# Mutations in a minibinder against Gar1

The binder covers a surface of Gar1 made mostly of β-strands, with neighbouring loops and a tyrosine from a helix. It offers backbone groups for hydrogen bonding alongside aromatic, aliphatic and polar side chains. The target is the H/ACA RNA-protein complex protein Gar1 from Methanosarcinaceae, possibly a single domain of it, and the minibinder has 91 residues. All structures and outcomes described here are computed predictions, and none has been measured.

Target sequence: MKRLGTVTHLHGQSCFVVKYDVIDSNASLYGMLNSQVIDKSVRPIGKVVTVFGSEKQPYFLVRIYRELKTAQIKNLVKEKVYIK

Starting binder: GEQIITITFTKEISEDDGEELFVIKNVKHKPLKDGKVVDEVHFFVFSKSLDDLMDALKVTLLILHAQNGVDVDVDVELISPNELLVKITEL

Backbone model:
């Protein structure tokens, strides 16, 4: 379980914006595209669909699975999320 | 203030999985501040779909302007097979 980053906010009603905040930059950010994103309890949240930003501060868009309820989505804002 | 720019994207094949990538890289952009262009920033966007690329471009520009204390409206439109028309309006 590798840390992806911290959810900053919702974009539209279907995506999380995730701020990459991992100090060890040996991981390939582009290799994370299409990876399944999980919460701290190993529950599936969605998939990484985009990598964007600047070299100093990368971000991800995570498309949220349709099964997630609004309360689950709101509880993830400002929380850490991971990839398998 | 208002800024209209054209951004070119490319389609690349990922060596990892052989799937198509939509790529914007090495974009130099000067965010709006009080109706004036101030600081130049460089950004990138990589995505597996054009729709997600366009969404991420909007988010990128919103974040960059918010970092300068500026609220903007961003509109992104596909105008050719590899070109996006971007309109940024200071609120």
């Amino acid at each position: 379980m590798k840390r992806l980053g911290t959810v900053t906010h919702l974009h539209g009603q279907s995506c999380f914006v995730v701020k990459y905040d991992v100090i060890d930059s040996n991981a390939s950010l582009y290799g994370m595209l299409n990876s399944q994103v999980i919460d701290k309890s190993v529950r599936p949240i969605g998939k990484v669909v985009t990598v964007f930003g600047s070299e100093k501060q990368p971000y991800f868009l995570v498309r949220i699975y349709r099964e997630l309820k609004t309360a689950q989505i709101k509880n993830l804002v400002k929380e850490k999320v991971y990839i398998k | 203030g208002e800024q209209i720019i054209t951004i070119t994207f490319t389609k690349e094949i990922s060596e990892d999985d052989g799937e198509e990538l939509f790529v914007i890289k090495n974009v130099k952009h000067k965010p709006l501040k009080d109706g004036k262009v101030v600081d130049e920033v460089h950004f990138f966007v990589f995505s597996k779909s054009l729709d997600d690329l366009m969404d991420a471009l909007k988010v990128t520009l919103l974040i960059l302007h918010a970092q300068n204390g500026v609220d903007v409206d961003v509109d992104v439109e596909l105008i050719s097979p590899n070109e996006l028309l971007v309109k940024i309006t200071e609120l």

The starting binder meets the target mainly through its fourth strand and first helix. On the strand, binder Phe44 and Phe46 form backbone hydrogen bonds with target Gly53 and Val51. The helix lies across target His11, Val17, Val49, Thr50, Phe52 and Tyr59. Each candidate is made from, and compared with, the incumbent, the best design so far.

## Ser47Tyr and Asp55Asn

With Ser47Tyr and Asp55Asn, the binder is predicted to bind the target far less readily. In the incumbent, Ser47 on strand 4 hydrogen-bonds to the backbone of target Val49 and to Thr50, which it also packs against. Binder Asp55, on helix 1, rests on target His11. The candidate has no reliable bound pose, and this comparison cannot apportion the loss between the mutations. Neither is kept.

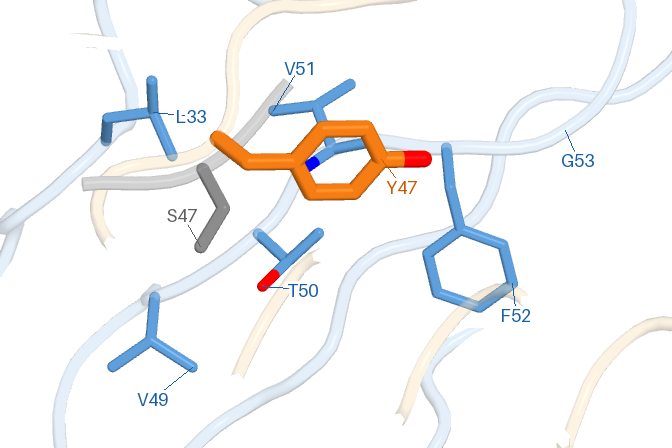
Ser47Tyr is laid onto the incumbent's pose, with the old side chain gray, the new one orange, and target Leu33, Val49, Thr50, Val51, Phe52 and Gly53 blue. Here and below, any dashes link polar atoms that lie close in one sampled model; the text goes by what most predictions agree on, which may be fewer bonds.

## Val45Asp

Our model suggests that Val45Asp severely hinders recognition of the target. Binder Val45, on strand 4, lies against target Phe52, whereas the candidate cannot be placed with confidence. Aspartate probably suffers both from putting a charge beside an aromatic ring and from its low strand propensity. Valine stays.

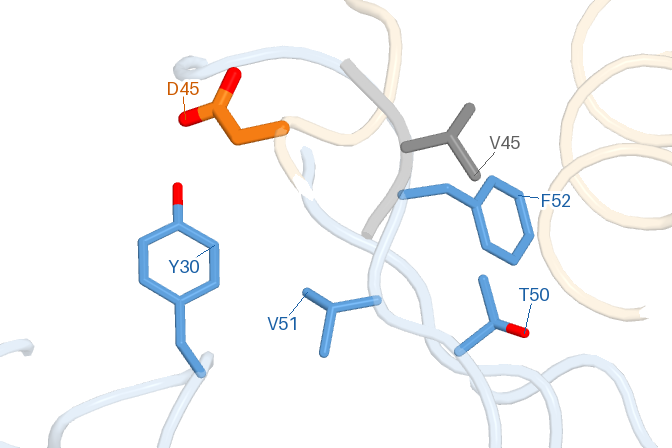
Val45Asp is laid onto the incumbent's pose beside target Tyr30, Thr50, Val51 and Phe52.

## His42Leu and Phe46Leu

The short version for His42Leu with Phe46Leu: likely no change in predicted binding. On strand 4, either residue at binder position 42 only grazes target Gly53 and Ser54. Leu46 preserves the packing against target Tyr30 and the backbone bond to Val51, so these contacts appear not to need an aromatic ring. Binder Asp55 gains a hydrogen bond to target His11, but the incumbent stands.

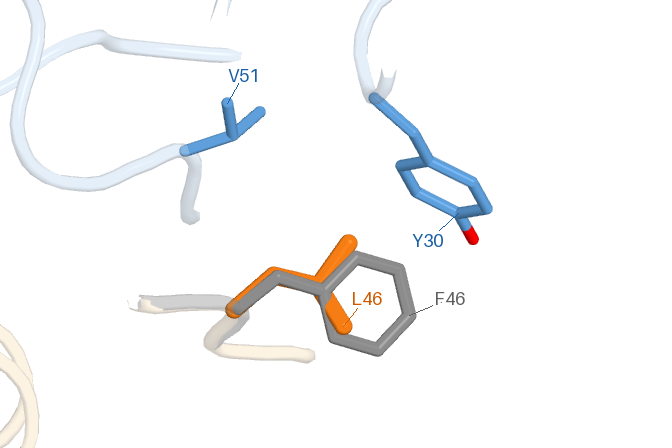
Phe46Leu is shown with target Tyr30 and Val51.

## Glu77Lys

The change is Glu77Lys, and the modelled hold on the target is neither tighter nor looser. Binder position 77 is on strand 5, where neither side chain makes a lasting target contact, which probably explains why reversing the charge matters little. The mutation is not kept.

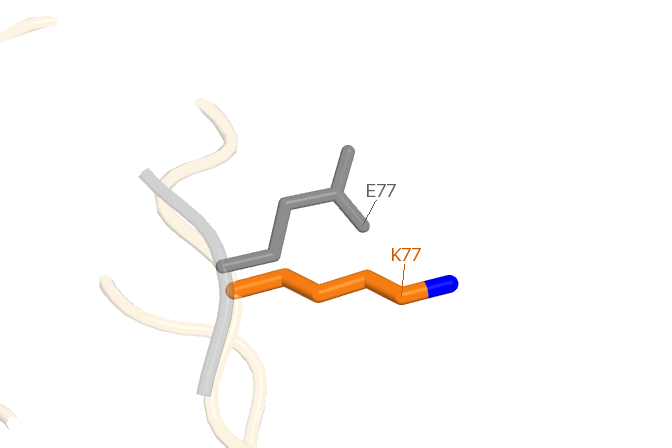
Glu77Lys is shown with no target residue near enough to draw.

## Ser47Tyr

Introduced alone, Ser47Tyr gives a predicted affinity that is badly compromised. Once more there is no trustworthy pose. This mutation is thus enough to account for the first candidate's loss, although the effect of Asp55Asn remains unknown. Serine's short side chain fits close to target Val49 and Thr50, and a phenol ring probably has no room there. Ser47 stays.

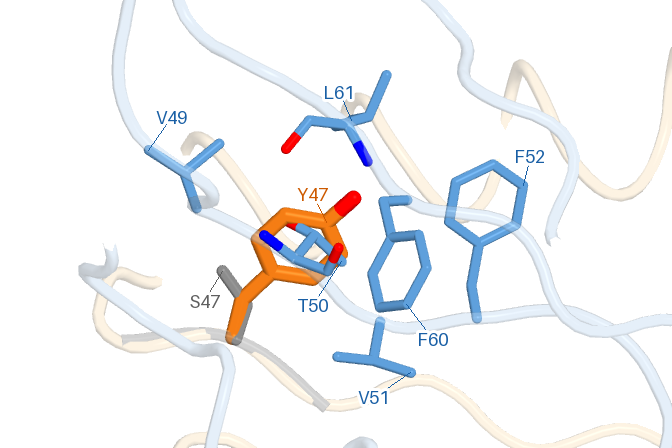
Ser47Tyr is laid onto the incumbent's pose among target Val49, Thr50, Val51, Phe52, Phe60 and Leu61.

## Ala56Leu and Ile63Met

Carrying Ala56Leu and Ile63Met, both on helix 1, the binder is expected to bind less readily. Ala56 sits against target Thr50 and Phe52, while Leu56 meets Val49 instead. Ile63 touches target Tyr59, while Met63 reaches His9, His11, Val17 and Phe52.

The pose shifts. Binder Phe46 picks up target Leu33, but binder Phe44 loses its packing on target Phe52 and Gly53 and its backbone bond to Gly53. Extra bulk under the helix may displace the binder, though neither mutation is isolated. Both are dropped.

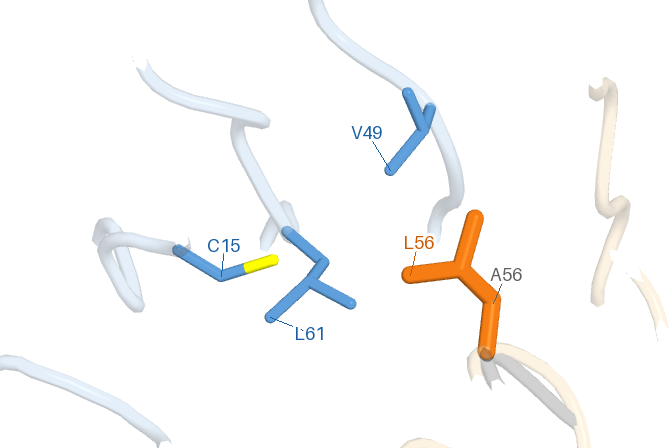
Ala56Leu is shown with target Cys15, Val49 and Leu61, the old binder laid onto the new pose.

## Val45Trp

Our model suggests that Val45Trp leaves recognition about the same. Tryptophan rests on target Phe52 as valine does. Binder Phe43 gains contact with target Gly53 and Ser54, and binder Asp52 adds a backbone hydrogen bond to target Thr50, while binder Lys48 loses target Leu33. Set beside Val45Asp, this suggests that position 45 tolerates hydrophobic bulk much better than negative charge. The incumbent keeps valine.

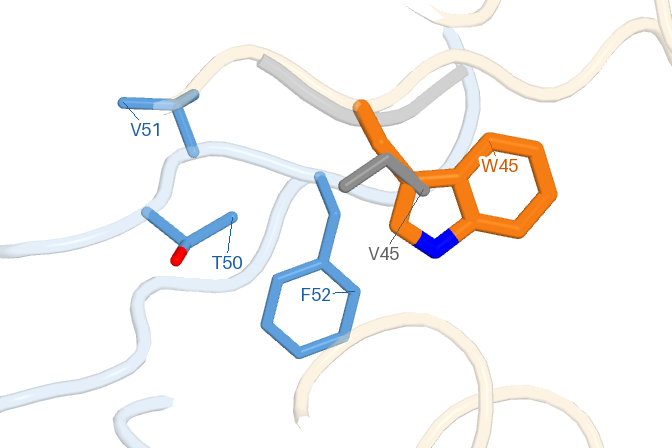
Val45Trp is shown with target Thr50, Val51 and Phe52.

## Asp16Ser

In short, Asp16Ser likely brings no change in predicted binding. From a binder loop, Asp16 skims target Gly31, and Ser16 skims Tyr30. Both contacts seem too marginal to matter, and a new hydrogen bond from binder Asp55 to target His11 brings no net gain. The mutation is set aside.

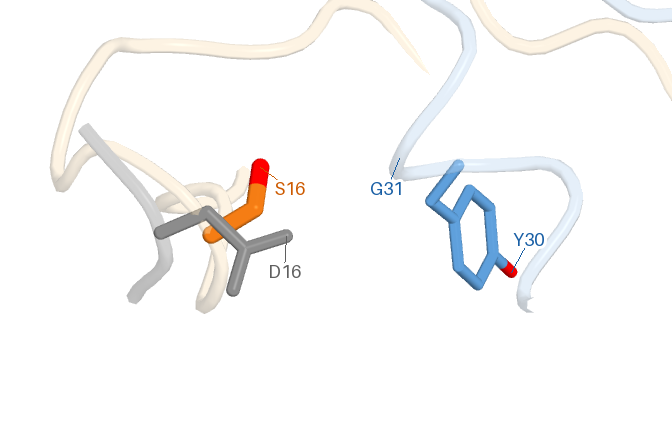
Asp16Ser is shown with target Tyr30 and Gly31.

## Phe44Leu and Asp52Pro

The changes are Phe44Leu and Asp52Pro, and the computed hold is looser. Binder Phe44 spans target Val51 through Ser54, but Leu44 only brushes Val51 and lacks the backbone bond to Gly53. On helix 1, Asp52 packs against target Val49 and forms a salt bridge with Arg63, which Pro52 scarcely reaches.

Binder Phe46 gains target Leu33, evidently without compensating. The loss of the ring, the charge pair or both could be responsible. Neither mutation is kept.

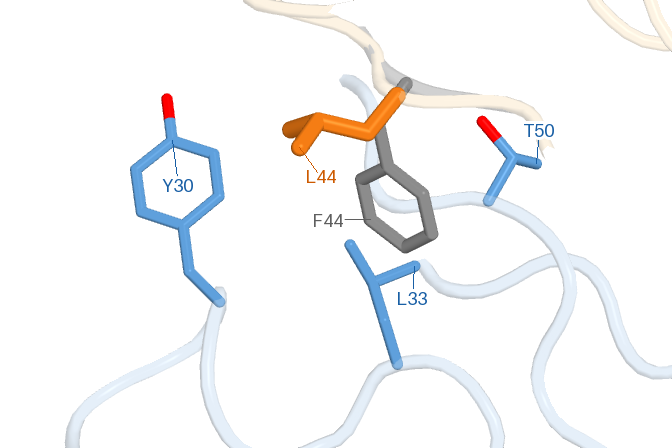
Phe44Leu is shown with target Tyr30, Leu33 and Thr50, the old binder laid onto the new pose.

## Phe46Val

Introduced into the binder, Phe46Val gives an improved predicted affinity. Val46 keeps the same contact with target Tyr30 and the same backbone bond to Val51, so the contacts do not explain the gain. One possibility is that β-branched valine, which favors strand geometry, steadies strand 4. That would fit the lack of improvement in the candidate carrying leucine here. The Val46 design becomes the incumbent.

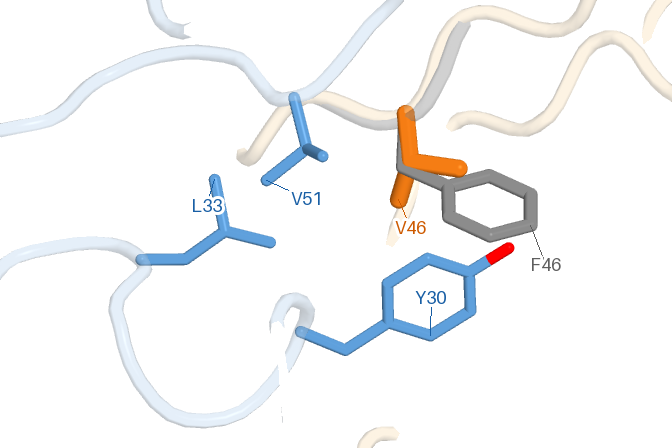
Phe46Val is shown with target Tyr30, Leu33 and Val51.

## Asp16Tyr and Ala56Gly

With Asp16Tyr and Ala56Gly, the binder is now predicted to bind more readily. In the incumbent, Asp16 hydrogen-bonds to the backbone of target Gly31, whereas Tyr16 has no persistent contact. Gly56 trades alanine's packing on target Thr50 and Phe52 for a faint touch on those residues and Leu61.

The new contacts lie elsewhere. Binder Leu21 meets target Tyr30 and Leu33, and binder Asp52 gains a backbone hydrogen bond to target Thr50 as binder Ser47 loses its own bond there. Glycine usually costs helix stability, but here it may let the helix settle closer. The two mutations cannot be credited separately, and both are carried forward.

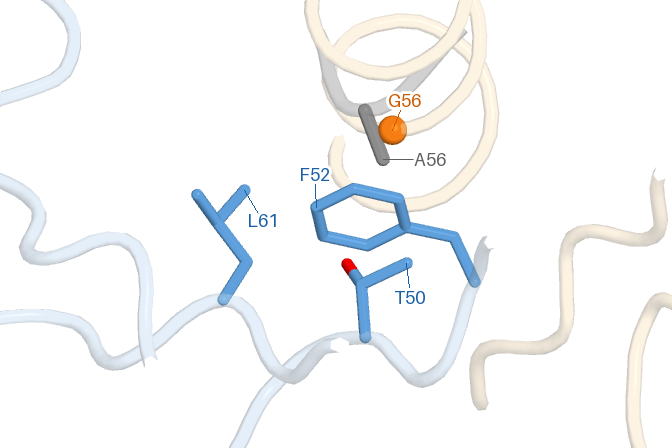
Ala56Gly is shown with target Thr50, Phe52 and Leu61.

## Lys48Met

Our model suggests that Lys48Met does not appreciably affect recognition. At this binder loop position, lysine leans on target Leu33, and methionine touches both Leu33 and Asn34. The aliphatic part of lysine may already supply the useful packing. Lys48 stays.

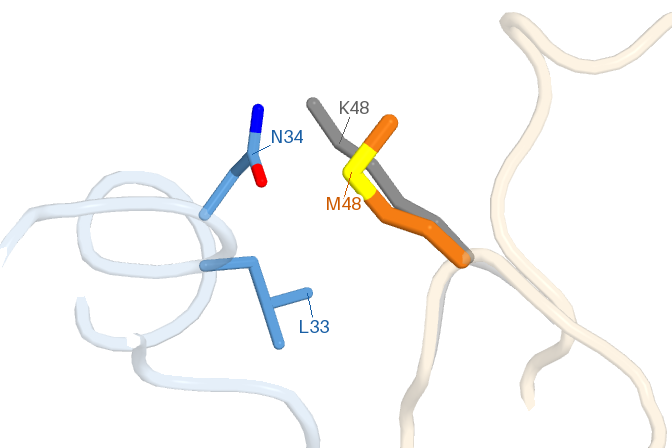
Lys48Met is shown with target Leu33 and Asn34.

## Phe44Thr and Asp52Leu

The short version for Phe44Thr with Asp52Leu: much worse predicted binding. Thr44 holds the backbone bond to target Gly53 but gives up the ring's packing on Tyr30 and on Val51 through Ser54. Leu52 keeps the contact with target Val49 and the backbone bond to Thr50, but cannot form the salt bridge with Arg63.

Binder Phe43, Ser47 and Asp55 gain contacts, while binder Leu21, Lys48 and Thr60 lose target Tyr30, Leu33 and Phe52, respectively. Backbone bonds survive at both mutated positions, which suggests that one or both original side chains matter. The incumbent stands.

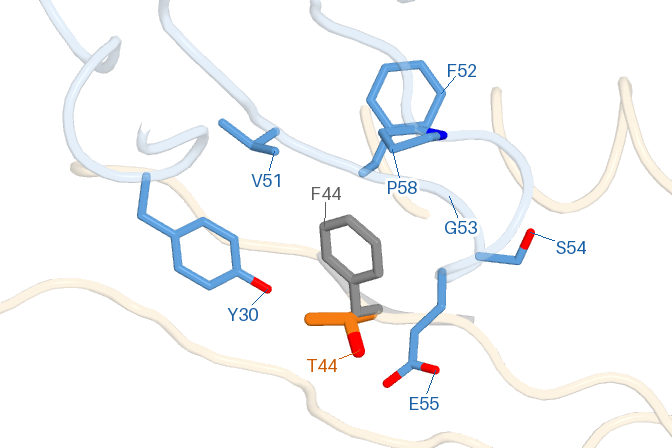
Phe44Thr is shown with target Tyr30, Val51, Phe52, Gly53, Ser54, Glu55 and Pro58.

## Val46Trp and Gly56Ser

The changes are Val46Trp and Gly56Ser, and the modelled hold is far looser. Trp46 retains valine's contacts and adds packing on target Val51. Ser56 packs against and hydrogen-bonds to target Thr50, which glycine hardly touches. Binder Tyr16 reaches target Tyr30 and Gly31, and binder Ser47 regains its bond to target Thr50.

Against this, binder Asp52 loses its backbone bond to target Thr50, and binder Ile63 loses target His9. The contacts alone do not explain so large a drop, though crowding at either enlarged position is plausible. Neither mutation is kept.

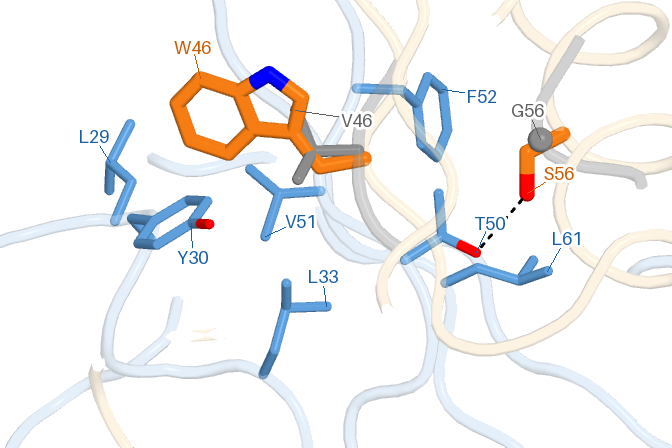
Val46Trp and Gly56Ser are shown with target Leu29, Tyr30, Leu33, Thr50, Val51, Phe52 and Leu61.

## Ser47Leu and Ile63Leu

Introduced together, Ser47Leu and Ile63Leu severely compromise the predicted affinity. In the incumbent, Ser47 bonds to the backbone of target Val49 and sits against Thr50, while Ile63 covers target His9, Phe52 and Tyr59. The candidate has no dependable pose for comparison. Given Ser47Tyr, the bulkier residue at 47, which also lacks a hydroxyl, is the likelier cause, but Ile63Leu may contribute. Both are dropped.

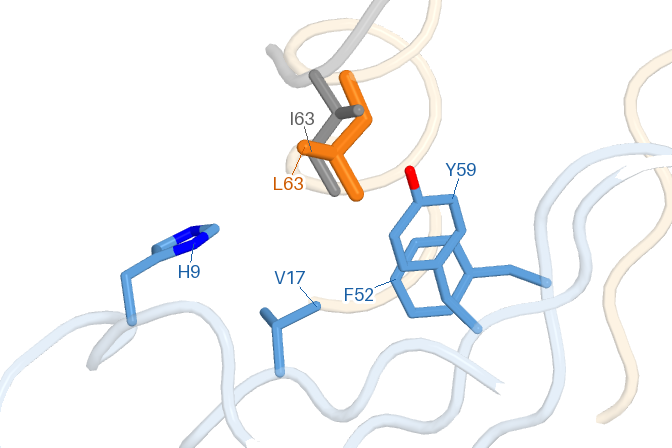
Ile63Leu is shown with target His9, Val17, Phe52 and Tyr59.

## His42Thr and Asp55Glu

Carrying His42Thr and Asp55Glu, the binder is expected to bind more readily. Thr42, like histidine, only grazes target Gly53 and Ser54. Glu55 keeps aspartate's hydrogen bond to target His11 and its contact with Leu61, and adds packing against His11.

Glutamate's extra methylene may improve its reach, and it suits a helix better than aspartate. Threonine likewise suits a strand, so either mutation could help. Both are carried forward.

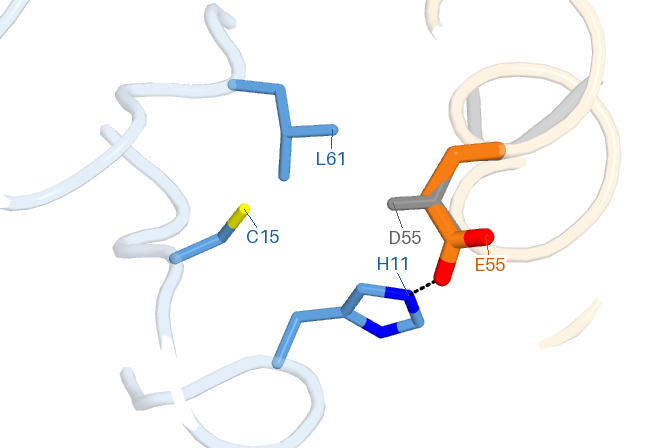
Asp55Glu is shown with target His11, Cys15 and Leu61.

## The resulting design

The best design overall carries Asp16Tyr, His42Thr, Phe46Val, Asp55Glu and Ala56Gly. It is predicted to bind far better than the start, and its interface is modelled with confidence.

Final binder: GEQIITITFTKEISEYDGEELFVIKNVKHKPLKDGKVVDEVTFFVVSKSLDDLMEGLKVTLLILHAQNGVDVDVDVELISPNELLVKITEL

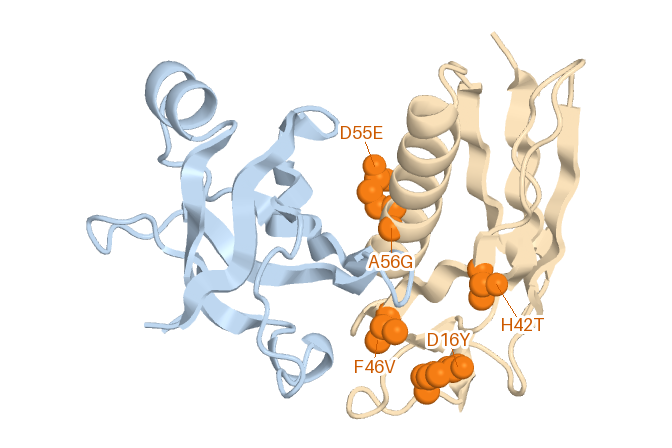
The whole final complex is shown with the target pale blue, the binder pale orange, and the side chains that differ from the start as orange spheres.

## What this target wants from a binder

The predictions favor a strand that pairs with the backbone of target Val51 and Gly53. Along it, they favor phenylalanine at binder position 44, spread over target Tyr30 and Val51 through Ser54, and a hydrophobic residue at 45, where valine and tryptophan both serve against target Phe52. Compact valine does best at binder position 46, and serine at 47 supplies the bond to the backbone of target Val49.

On the binder's helix, the favored arrangement has Asp52 paired with target Arg63, Glu55 against target His11 and Leu61, and glycine at 56. Binder Val59, Thr60 and Ile63 together cover the rings of target His9, His11, Phe52 and Tyr59. The preferences at 44, 52, 55, 56 and 63 rest on paired mutations and are less certain, and 59 and 60 are untested. From the binder's loops, Leu21, Lys25 and Lys48 add contacts around target Tyr30, Leu33 and Asn34.

The predictions argue most clearly against aspartate at binder position 45 and bulk at 47. More tentatively, they disfavor tryptophan at 46, enlarging 56, and giving up the ring at 44 together with the salt bridge at 52. Added contacts alone are a poor guide on this surface, where smaller side chains at 46 and 56 accompany better predicted binding.